# Fitting an antibody to a nematode Sushi domain

The site on this Sushi domain-containing protein from Strongyloidea posed a problem of mixed chemistry. Methionine, proline and aromatic side chains lay among polar and charged groups, so an antibody Fv had to cover greasy surface without stranding groups that needed water or a partner. All structures and binding effects here were computed, not measured.

Target: MWCPSIYSDDCNGSMPAICATSAQAAATVTSTGMNCRLTWTCPIGTSAYYYTGMNSTATPYPGDFAQCFMPPNNNWYLPDGTTEITAVACQTAPIPFAIVVVPVPP

Starting Fv: VH: EVQLQESGAELMKPGASVKISCKATGYTFTKYDMEWIKQRPGHSLEWIGEIFPYNGDAYYNEKVKGKVTFTADASSNTAYMQLSSLTSEDSAVYYCARSFGVLDYWGQGTTLTVSS VL: DIELTQSPATLSVTPGDSVSLSCRASQSIKKFLHWYQQKSHESPRLLIKYASTRMSGIPSRFSGSGSGTDFTLSINSVETEDFGVYFCQQDMTWPLTFGGGTKLDIK

Modelled complex:
């Protein structure tokens, strides 16, 4: 399959309070011809976030699937078909990056 | 301004072959799939199949196996559908449609009439 | 193949009425259901993608809902330019399939 899953089992390294694995979110890649889709069902207490690079901030996911188009690039997109993404995870909201400079232990 | 311009109406006799063209403008031809759709009067829309112009890979509805051949010419931004061994059942309007997940832009349709 | 059953086949209304068009899939297609409008002598036009996402330039009186097997296209306060045939289409699996259409006629 030319579109390997971008579901991130470690929430792109962002370390939220809860990070659901691909198995816990039932993350599945299916294909319709040349296109692939990643679908999931986030566990209760989590919601989907996407990432646009290794160091990107988690952004709330606008929808419930991602699409991958056309080799050779095998790029993944939001449902809008224009915004490229590199990872999706079901997780709790991340601690705001600017506030985390002085972390507060639980 | 995405446009798909199909070739003109065709009047054909049974047993002949016809090649319908779909010229794409306003976007990168090799980045999107091209879908082909048949519409007979009194019938729903029928998906014939698709071609990916980047590499020429084509996929066909099993119902049209052996009837239809897709090709694409990246140098002219044109997709083609050839229908062979025409019968009256092939009389229909044929659409090409661009696909990037969904069929967002459609050609104007090519009317094919097959009559003795 | 996934069958899409549209109902009613024909819907006769007066401009200003609000209507709901139904599309039912023979198995779950999640949200991979799209709605098209085809006016007389025109090619189809994509209205709603992924069950509920309205395409740019489509009036807000059109809305889509549903997931799984039951889907609805709603038109609030039908206008004269809305008359035509409406098709649903799925792309969950190959082959792509279309519903039989609902004709929206003036009463």
């Amino acid at each position: 399959m030319w579109c390997p899953s971008i579901y991130s089992d470690d929430c792109n390294g962002s370390m939220p309070a809860i990070c659901a694995t691909s198995a816990q979110a039932a993350a599945t890649v299916t294909s319709t011809g040349m296109n692939c889709r990643l679908t999931w069902t986030c566990p209760i207490g989590t919601s989907a976030y996407y990432y646009t690079g290794m160091n990107s901030t988690a952004t709330p996911y606008p929808g419930d699937f991602a699409q991958c188009f056309m080799p050779p690039n095998n790029n993944w997109y939001l449902p809008d078909g224009t915004t490229e993404i590199t990872a999706v995870a079901c997780q709790t909201a991340p601690i705001p990056f600017a506030i985390v400079v002085v972390p507060v232990p639980p | 301004e995405v446009q798909l311009q199909e070739s003109g109406a065709e009047l054909m006799k049974p047993g002949a072959s016809v090649k319908i063209s779909c010229k794409a403008t306003g976007y990168t031809f090799t980045k999107y799939d091209m879908e082909w759709i048949k519409q007979r009067p009194g019938h729903s829309l029928e998906w014939i199949g698709e071609i990916f112009p980047y590499n020429g890979d084509a996929y066909y509805n099993e119902k049209v196996k052996g009837k239809v051949t897709f090709t694409a010419d990246a140098s002219s931004n044109t997709a083609y559908m050839q229908l062979s061994s025409l019968t009256s059942e092939d009389s229909a309007v044929y659409y090409c449609a661009r696909s990037f997940g969904v069929l967002d832009y459609w050609g104007q349709g090519t009317t094919l009439t097959v009559s003795s | 193949d996934i069958e899409l059953t549209q109902s009613p086949a024909t819907l006769s209304v007066t401009p200003g009425d609000s209507v709901s068009l139904s599309c039912r899939a023979s198995q779950s297609i999640k949200k991979f259901l799209h709605w098209y409008q085809q006016k007389s002598h025109e090619s189809p036009r994509l209205l709603i993608k992924y069950a509920s996402t309205r395409m740019s330039g489509i009036p807000s009186r059109f809305s889509g809902s549903g997931s799984g097997t039951d889907f609805t296209l709603s038109i609030n306060s039908v206008e004269t330019e809305d008359f035509g045939v409406y098709f649903c289409q799925q792309d969950m699996t190959w082959p792509l399939t279309f519903g039989g259409g609902t004709k929206l006629d003036i009463k």

Numbering runs sequentially along each chain. Each variant was compared with the baseline, the best design up to that point.

## 1. Heavy-chain Y32→W/D33→S and light-chain K31→Y/W94→L

Heavy-chain Y32 had no steady contact, and D33 rested on target M34. Light-chain K31 formed a salt bridge with target D64, and W94 lay against target G33.

Together, the substitutions were predicted to be harmless, and the baseline stayed. W32 grazed target F69, S33 kept M34, Y31 gave up the salt bridge, and L94 covered target T32 and G33. Gains and losses may have cancelled.

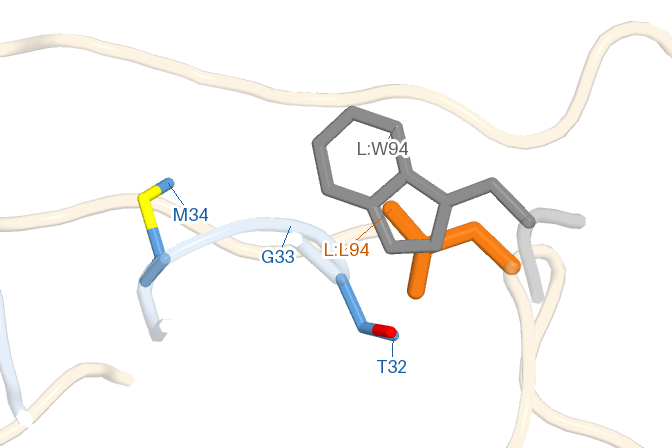
Light-chain W94→L beside target T32, G33 and M34, with the old side chain gray, the new one orange and the target blue. Dashes in these pictures mark polar contacts in a single prediction; the text counts only contacts that most of the models share.

## 2. Heavy-chain D33→N

D33, in CDR-H1, held a carboxylate against target M34. The amide version ranked higher and became the baseline.

N33 only brushed target M34 and N35, so added contact did not explain the gain. A neutral group was probably cheaper to shield from water beside methionine.

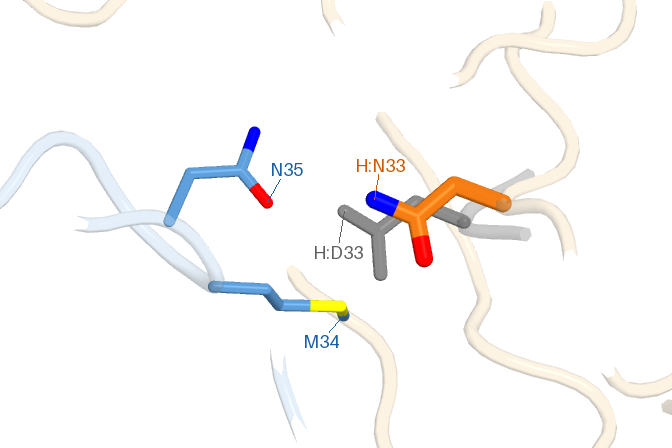
Heavy-chain D33→N near target M34 and N35.

## 3. Light-chain M92→D

In this baseline, M92 of CDR-L3 lightly touched target T32 and R37. The predicted effect was positive, and D92 was carried forward.

D92 made a backbone hydrogen bond to T32, but methionine had done so in the starting model too. Attraction to nearby R37 seemed a likelier reason, although no salt bridge appeared.

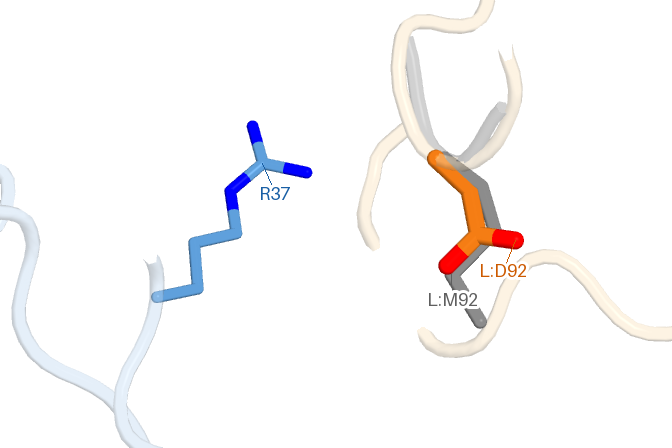
Light-chain M92→D near target R37.

## 4. Heavy-chain K31→D

K31 hydrogen-bonded to target N73 through its backbone. Reversing the charge was expected to reduce affinity, so lysine stayed.

D31 lost that bond and merely skimmed target P72 and N73. Contacts around target M34 increased without compensating. The carboxylate may have disturbed how CDR-H1 sat against this loop.

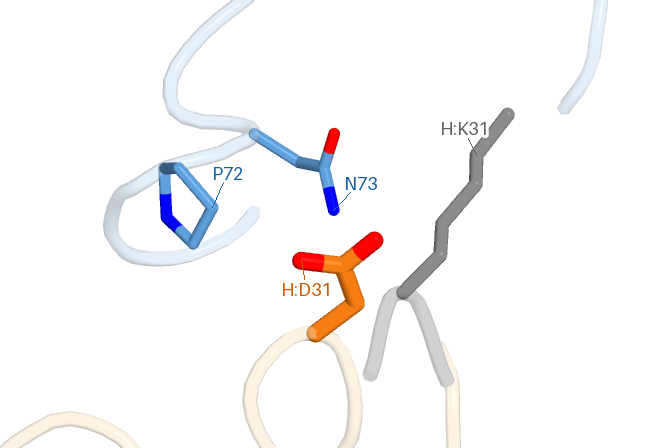
Heavy-chain K31→D beside target P72 and N73.

## 5. Heavy-chain F52→N/F100→R and light-chain W94→T/L96→W

Heavy-chain F52 lay against target M34, M70 and P72, and F100 against target F69, N73, Y77 and G81. Light-chain W94 covered target G33, while L96 had no steady partner.

Predicted affinity was higher, and the whole set entered the baseline. N52 kept M34 and hydrogen-bonded to the target P71 backbone. R100 still lay along F69 but added hydrogen bonds to N73, Y77 and the G81 backbone. T94 settled against target T32, and W96 hydrogen-bonded to it. Pairing these polar groups plausibly helped, though no single substitution could be credited.

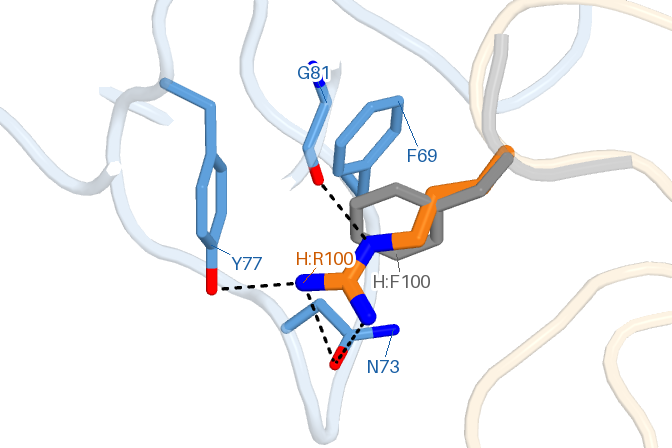
Heavy-chain F100→R among target F69, N73, Y77 and G81.

## 6. Heavy-chain K31→L

K31 still made its backbone hydrogen bond to target N73. Leucine left predicted affinity essentially unchanged and was not adopted.

L31 preserved the bond and leaned on target P72. The positive charge thus looked dispensable, and the aspartate penalty more likely reflected the added acid or the lost bond.

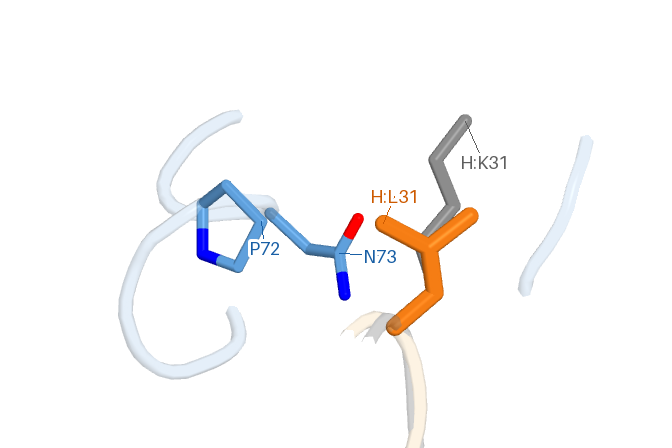
Heavy-chain K31→L beside target P72 and N73.

## 7. Light-chain F32→L

The F32 ring in CDR-L1 spanned target R37, T39 and F65. The leucine variant ranked far lower and was dropped.

L32 retained R37 and F65 but no longer reached T39. A smaller, branched side chain probably could not replace a flat aromatic face, which suits both arginine and phenylalanine neighbors.

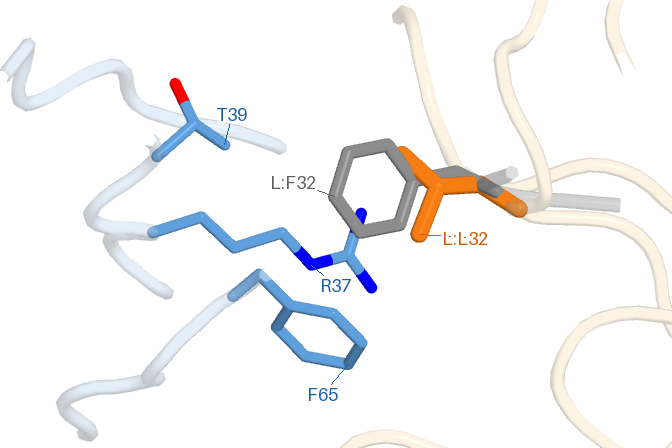
Light-chain F32→L against target R37, T39 and F65.

## 8. Heavy-chain N33→Y/E50→D/D57→L/R100→S

N33 and D57 grazed target M34, while E50 hydrogen-bonded to its backbone. R100 bonded to target N73, Y77 and G81.

The predicted effect was strongly negative, and the baseline stood. Y33 gained packing and hydrogen bonds to the M34 backbone and target N74, while L57 remained marginal. However, the shorter D50 lost its bond, and S100 lost the entire arginine network. Those losses were plausible causes, but their shares were unresolved.

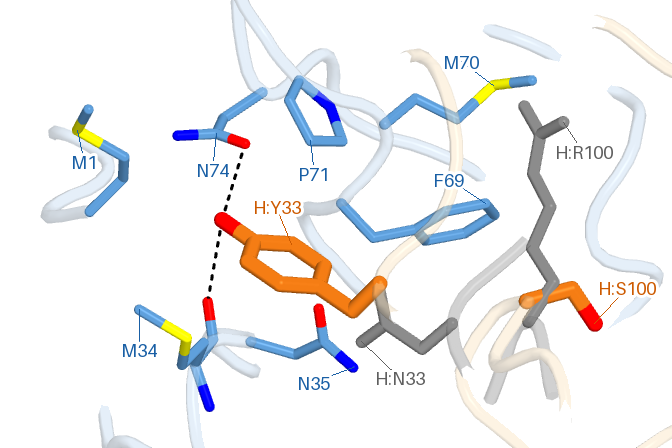
Heavy-chain N33→Y/R100→S with target M1, M34, N35, F69, M70, P71 and N74.

## 9. Heavy-chain G101→I

G101, in CDR-H3, sat loosely near target N35, R37, Q67 and F69. Isoleucine ranked about level, so glycine remained.

I101 packed against target T32, N35, R37 and F69, but heavy-chain R100 lost its hydrogen bond to target Y77. The extra packing may have been offset by that loss.

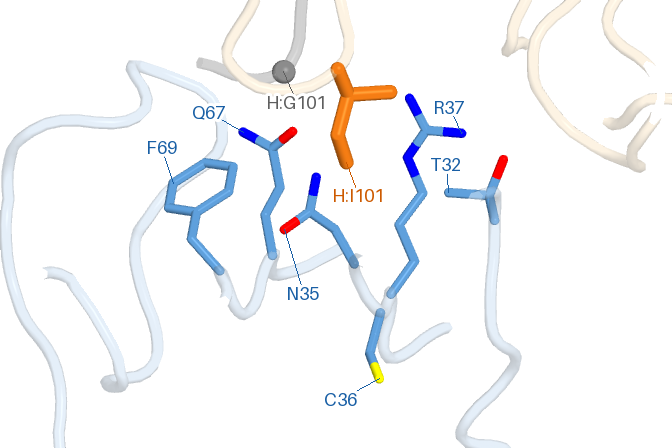
Heavy-chain G101→I among target T32, N35, C36, R37, Q67 and F69.

## 10. Heavy-chain R100→F and light-chain K31→R/F32→Y/T94→G

Heavy-chain R100 held its polar network. Light-chain K31 now only grazed target D64, F32 covered target R37, T39 and F65, and T94 touched target T32.

This combination was expected to reduce affinity sharply and was discarded. F100 packed without hydrogen bonding, Y32 lost T39, and G94 made no steady contact. R31 formed a salt bridge with D64, apparently too little to offset the rest.

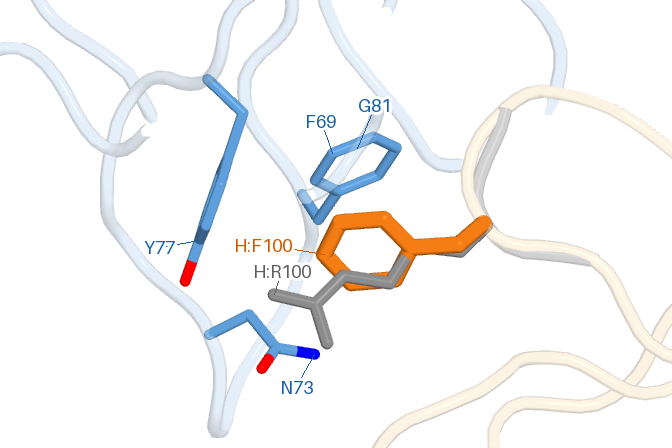
Heavy-chain R100→F among target F69, N73, Y77 and G81.

## 11. Heavy-chain T30→S/N52→L and light-chain F32→Y/T93→V

Heavy-chain T30 brushed target P72, and N52 bonded to the target P71 backbone. Light-chain F32 occupied its usual patch, while T93 skimmed target T32.

Predicted affinity was lower, leaving the baseline in place. S30 lost contact, L52 traded its hydrogen bond for packing on target M70, and V93 stayed peripheral. Y32 again missed target T39, casting suspicion on its hydroxyl, although tyrosine was never tried alone.

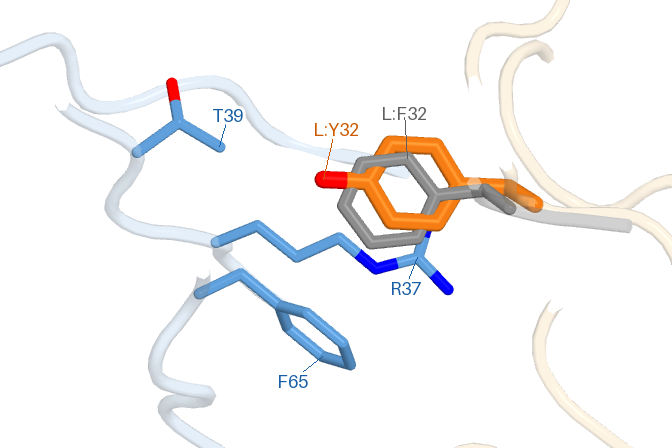
Light-chain F32→Y against target R37, T39 and F65.

## 12. Light-chain F32→W

F32 lay across target R37, T39 and F65. The larger ring was predicted to be harmless but offered no advantage, and phenylalanine was retained.

W32 kept the same partners. Alongside the leucine and tyrosine variants, this suggested that the patch favored an aromatic ring that maintained contact with T39.

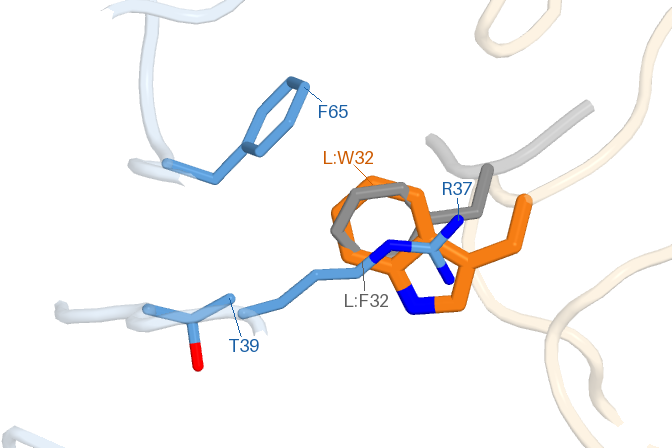
Light-chain F32→W against target R37, T39 and F65.

## 13. Heavy-chain G101→P

G101 made only glancing contacts around target R37 and Q67. With proline, the predicted effect was neutral, and the baseline did not change.

P101 rested on Q67. Since both bulk and a constrained backbone were tolerated, this position probably contributed little.

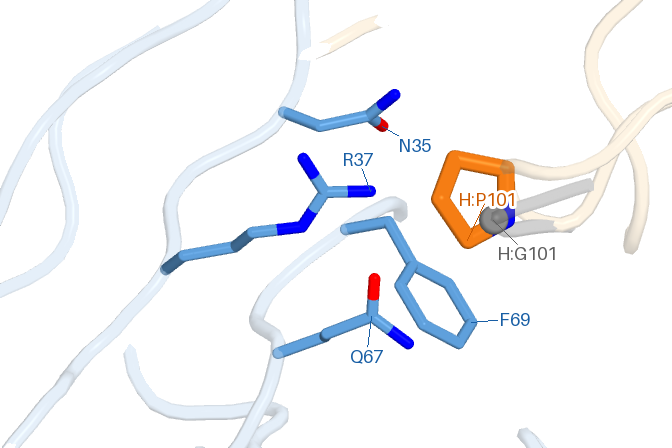
Heavy-chain G101→P near target N35, R37, Q67 and F69.

## 14. Light-chain D92→E

D92 by now only brushed target S31, T32 and R37. The longer acid ranked about the same and was not kept.

E92 had the same faint contacts, consistent with a general benefit from negative charge near R37 that needed no precise geometry.

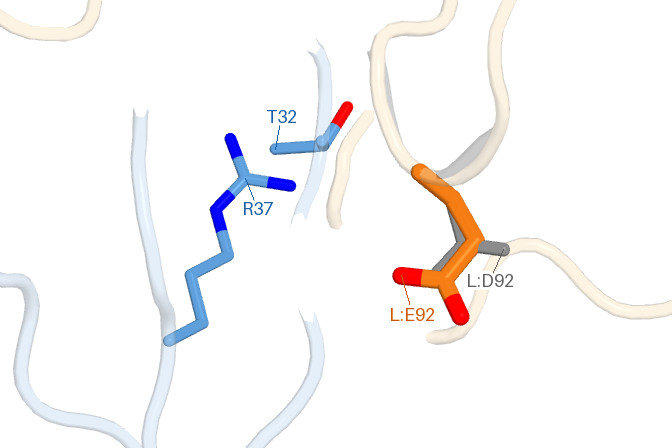
Light-chain D92→E near target T32 and R37.

## 15. Heavy-chain N52→D

N52 touched target M34 and hydrogen-bonded to the target P71 backbone. Predicted affinity hardly moved, and asparagine stayed.

D52 kept M34 but lost the bond, as expected for a carboxylate with no hydrogen to donate. That bond therefore seemed nonessential.

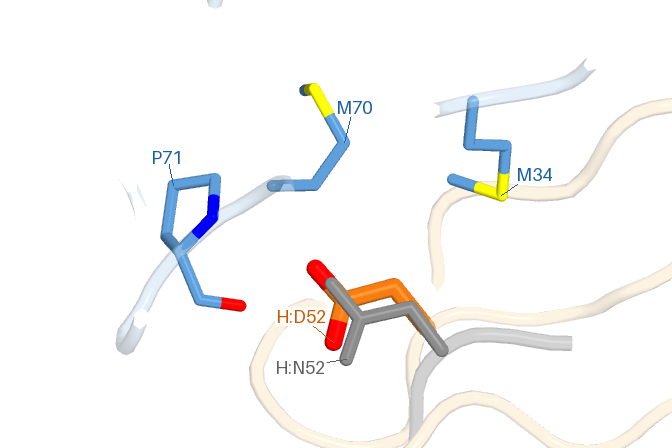
Heavy-chain N52→D beside target M34, M70 and P71.

## The final design

Variant 5 was the best overall and ranked far higher than the start, with a confidently predicted interface. It carried heavy-chain D33→N/F52→N/F100→R and light-chain M92→D/W94→T/L96→W.

Final Fv: VH: EVQLQESGAELMKPGASVKISCKATGYTFTKYNMEWIKQRPGHSLEWIGEINPYNGDAYYNEKVKGKVTFTADASSNTAYMQLSSLTSEDSAVYYCARSRGVLDYWGQGTTLTVSS VL: DIELTQSPATLSVTPGDSVSLSCRASQSIKKFLHWYQQKSHESPRLLIKYASTRMSGIPSRFSGSGSGTDFTLSINSVETEDFGVYFCQQDDTTPWTFGGGTKLDIK

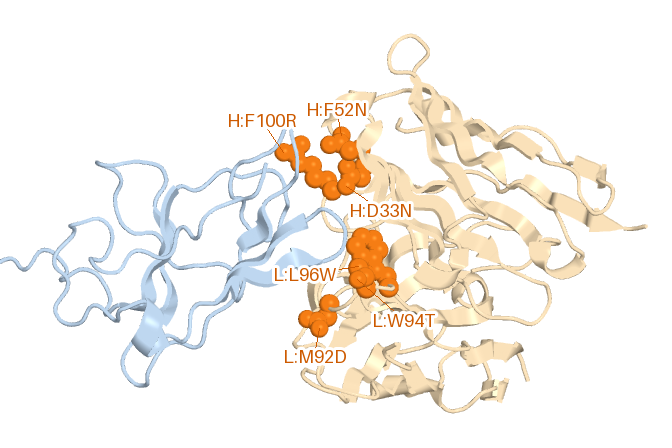
The final complex, with the target pale blue, the binder pale orange and side chains that differ from the start as orange spheres.

## What this target wants

The predictions favored phenylalanine or tryptophan at light-chain 32, across target R37, T39 and F65. Nearby, light-chain D91 formed a salt bridge with R37 and Y50 hydrogen-bonded to target Q67, though neither was varied. An acid suited light-chain 92, and light-chain T94 and W96 engaged target T32.

On the heavy chain, the best models placed arginine at 100 to bond with target N73, Y77 and G81, although its contribution was never isolated. Around target M34 they favored neutral asparagine at 33, glutamate at 50 and a small polar residue at 52. Heavy-chain 101 was permissive.

The clearest things to avoid were leucine at light-chain 32 and aspartate at heavy-chain 31 or 33. Tyrosine at light-chain 32 and removal of heavy-chain R100 were suspect, appearing only in combinations that ranked lower. Added contact alone did not reliably raise predicted affinity.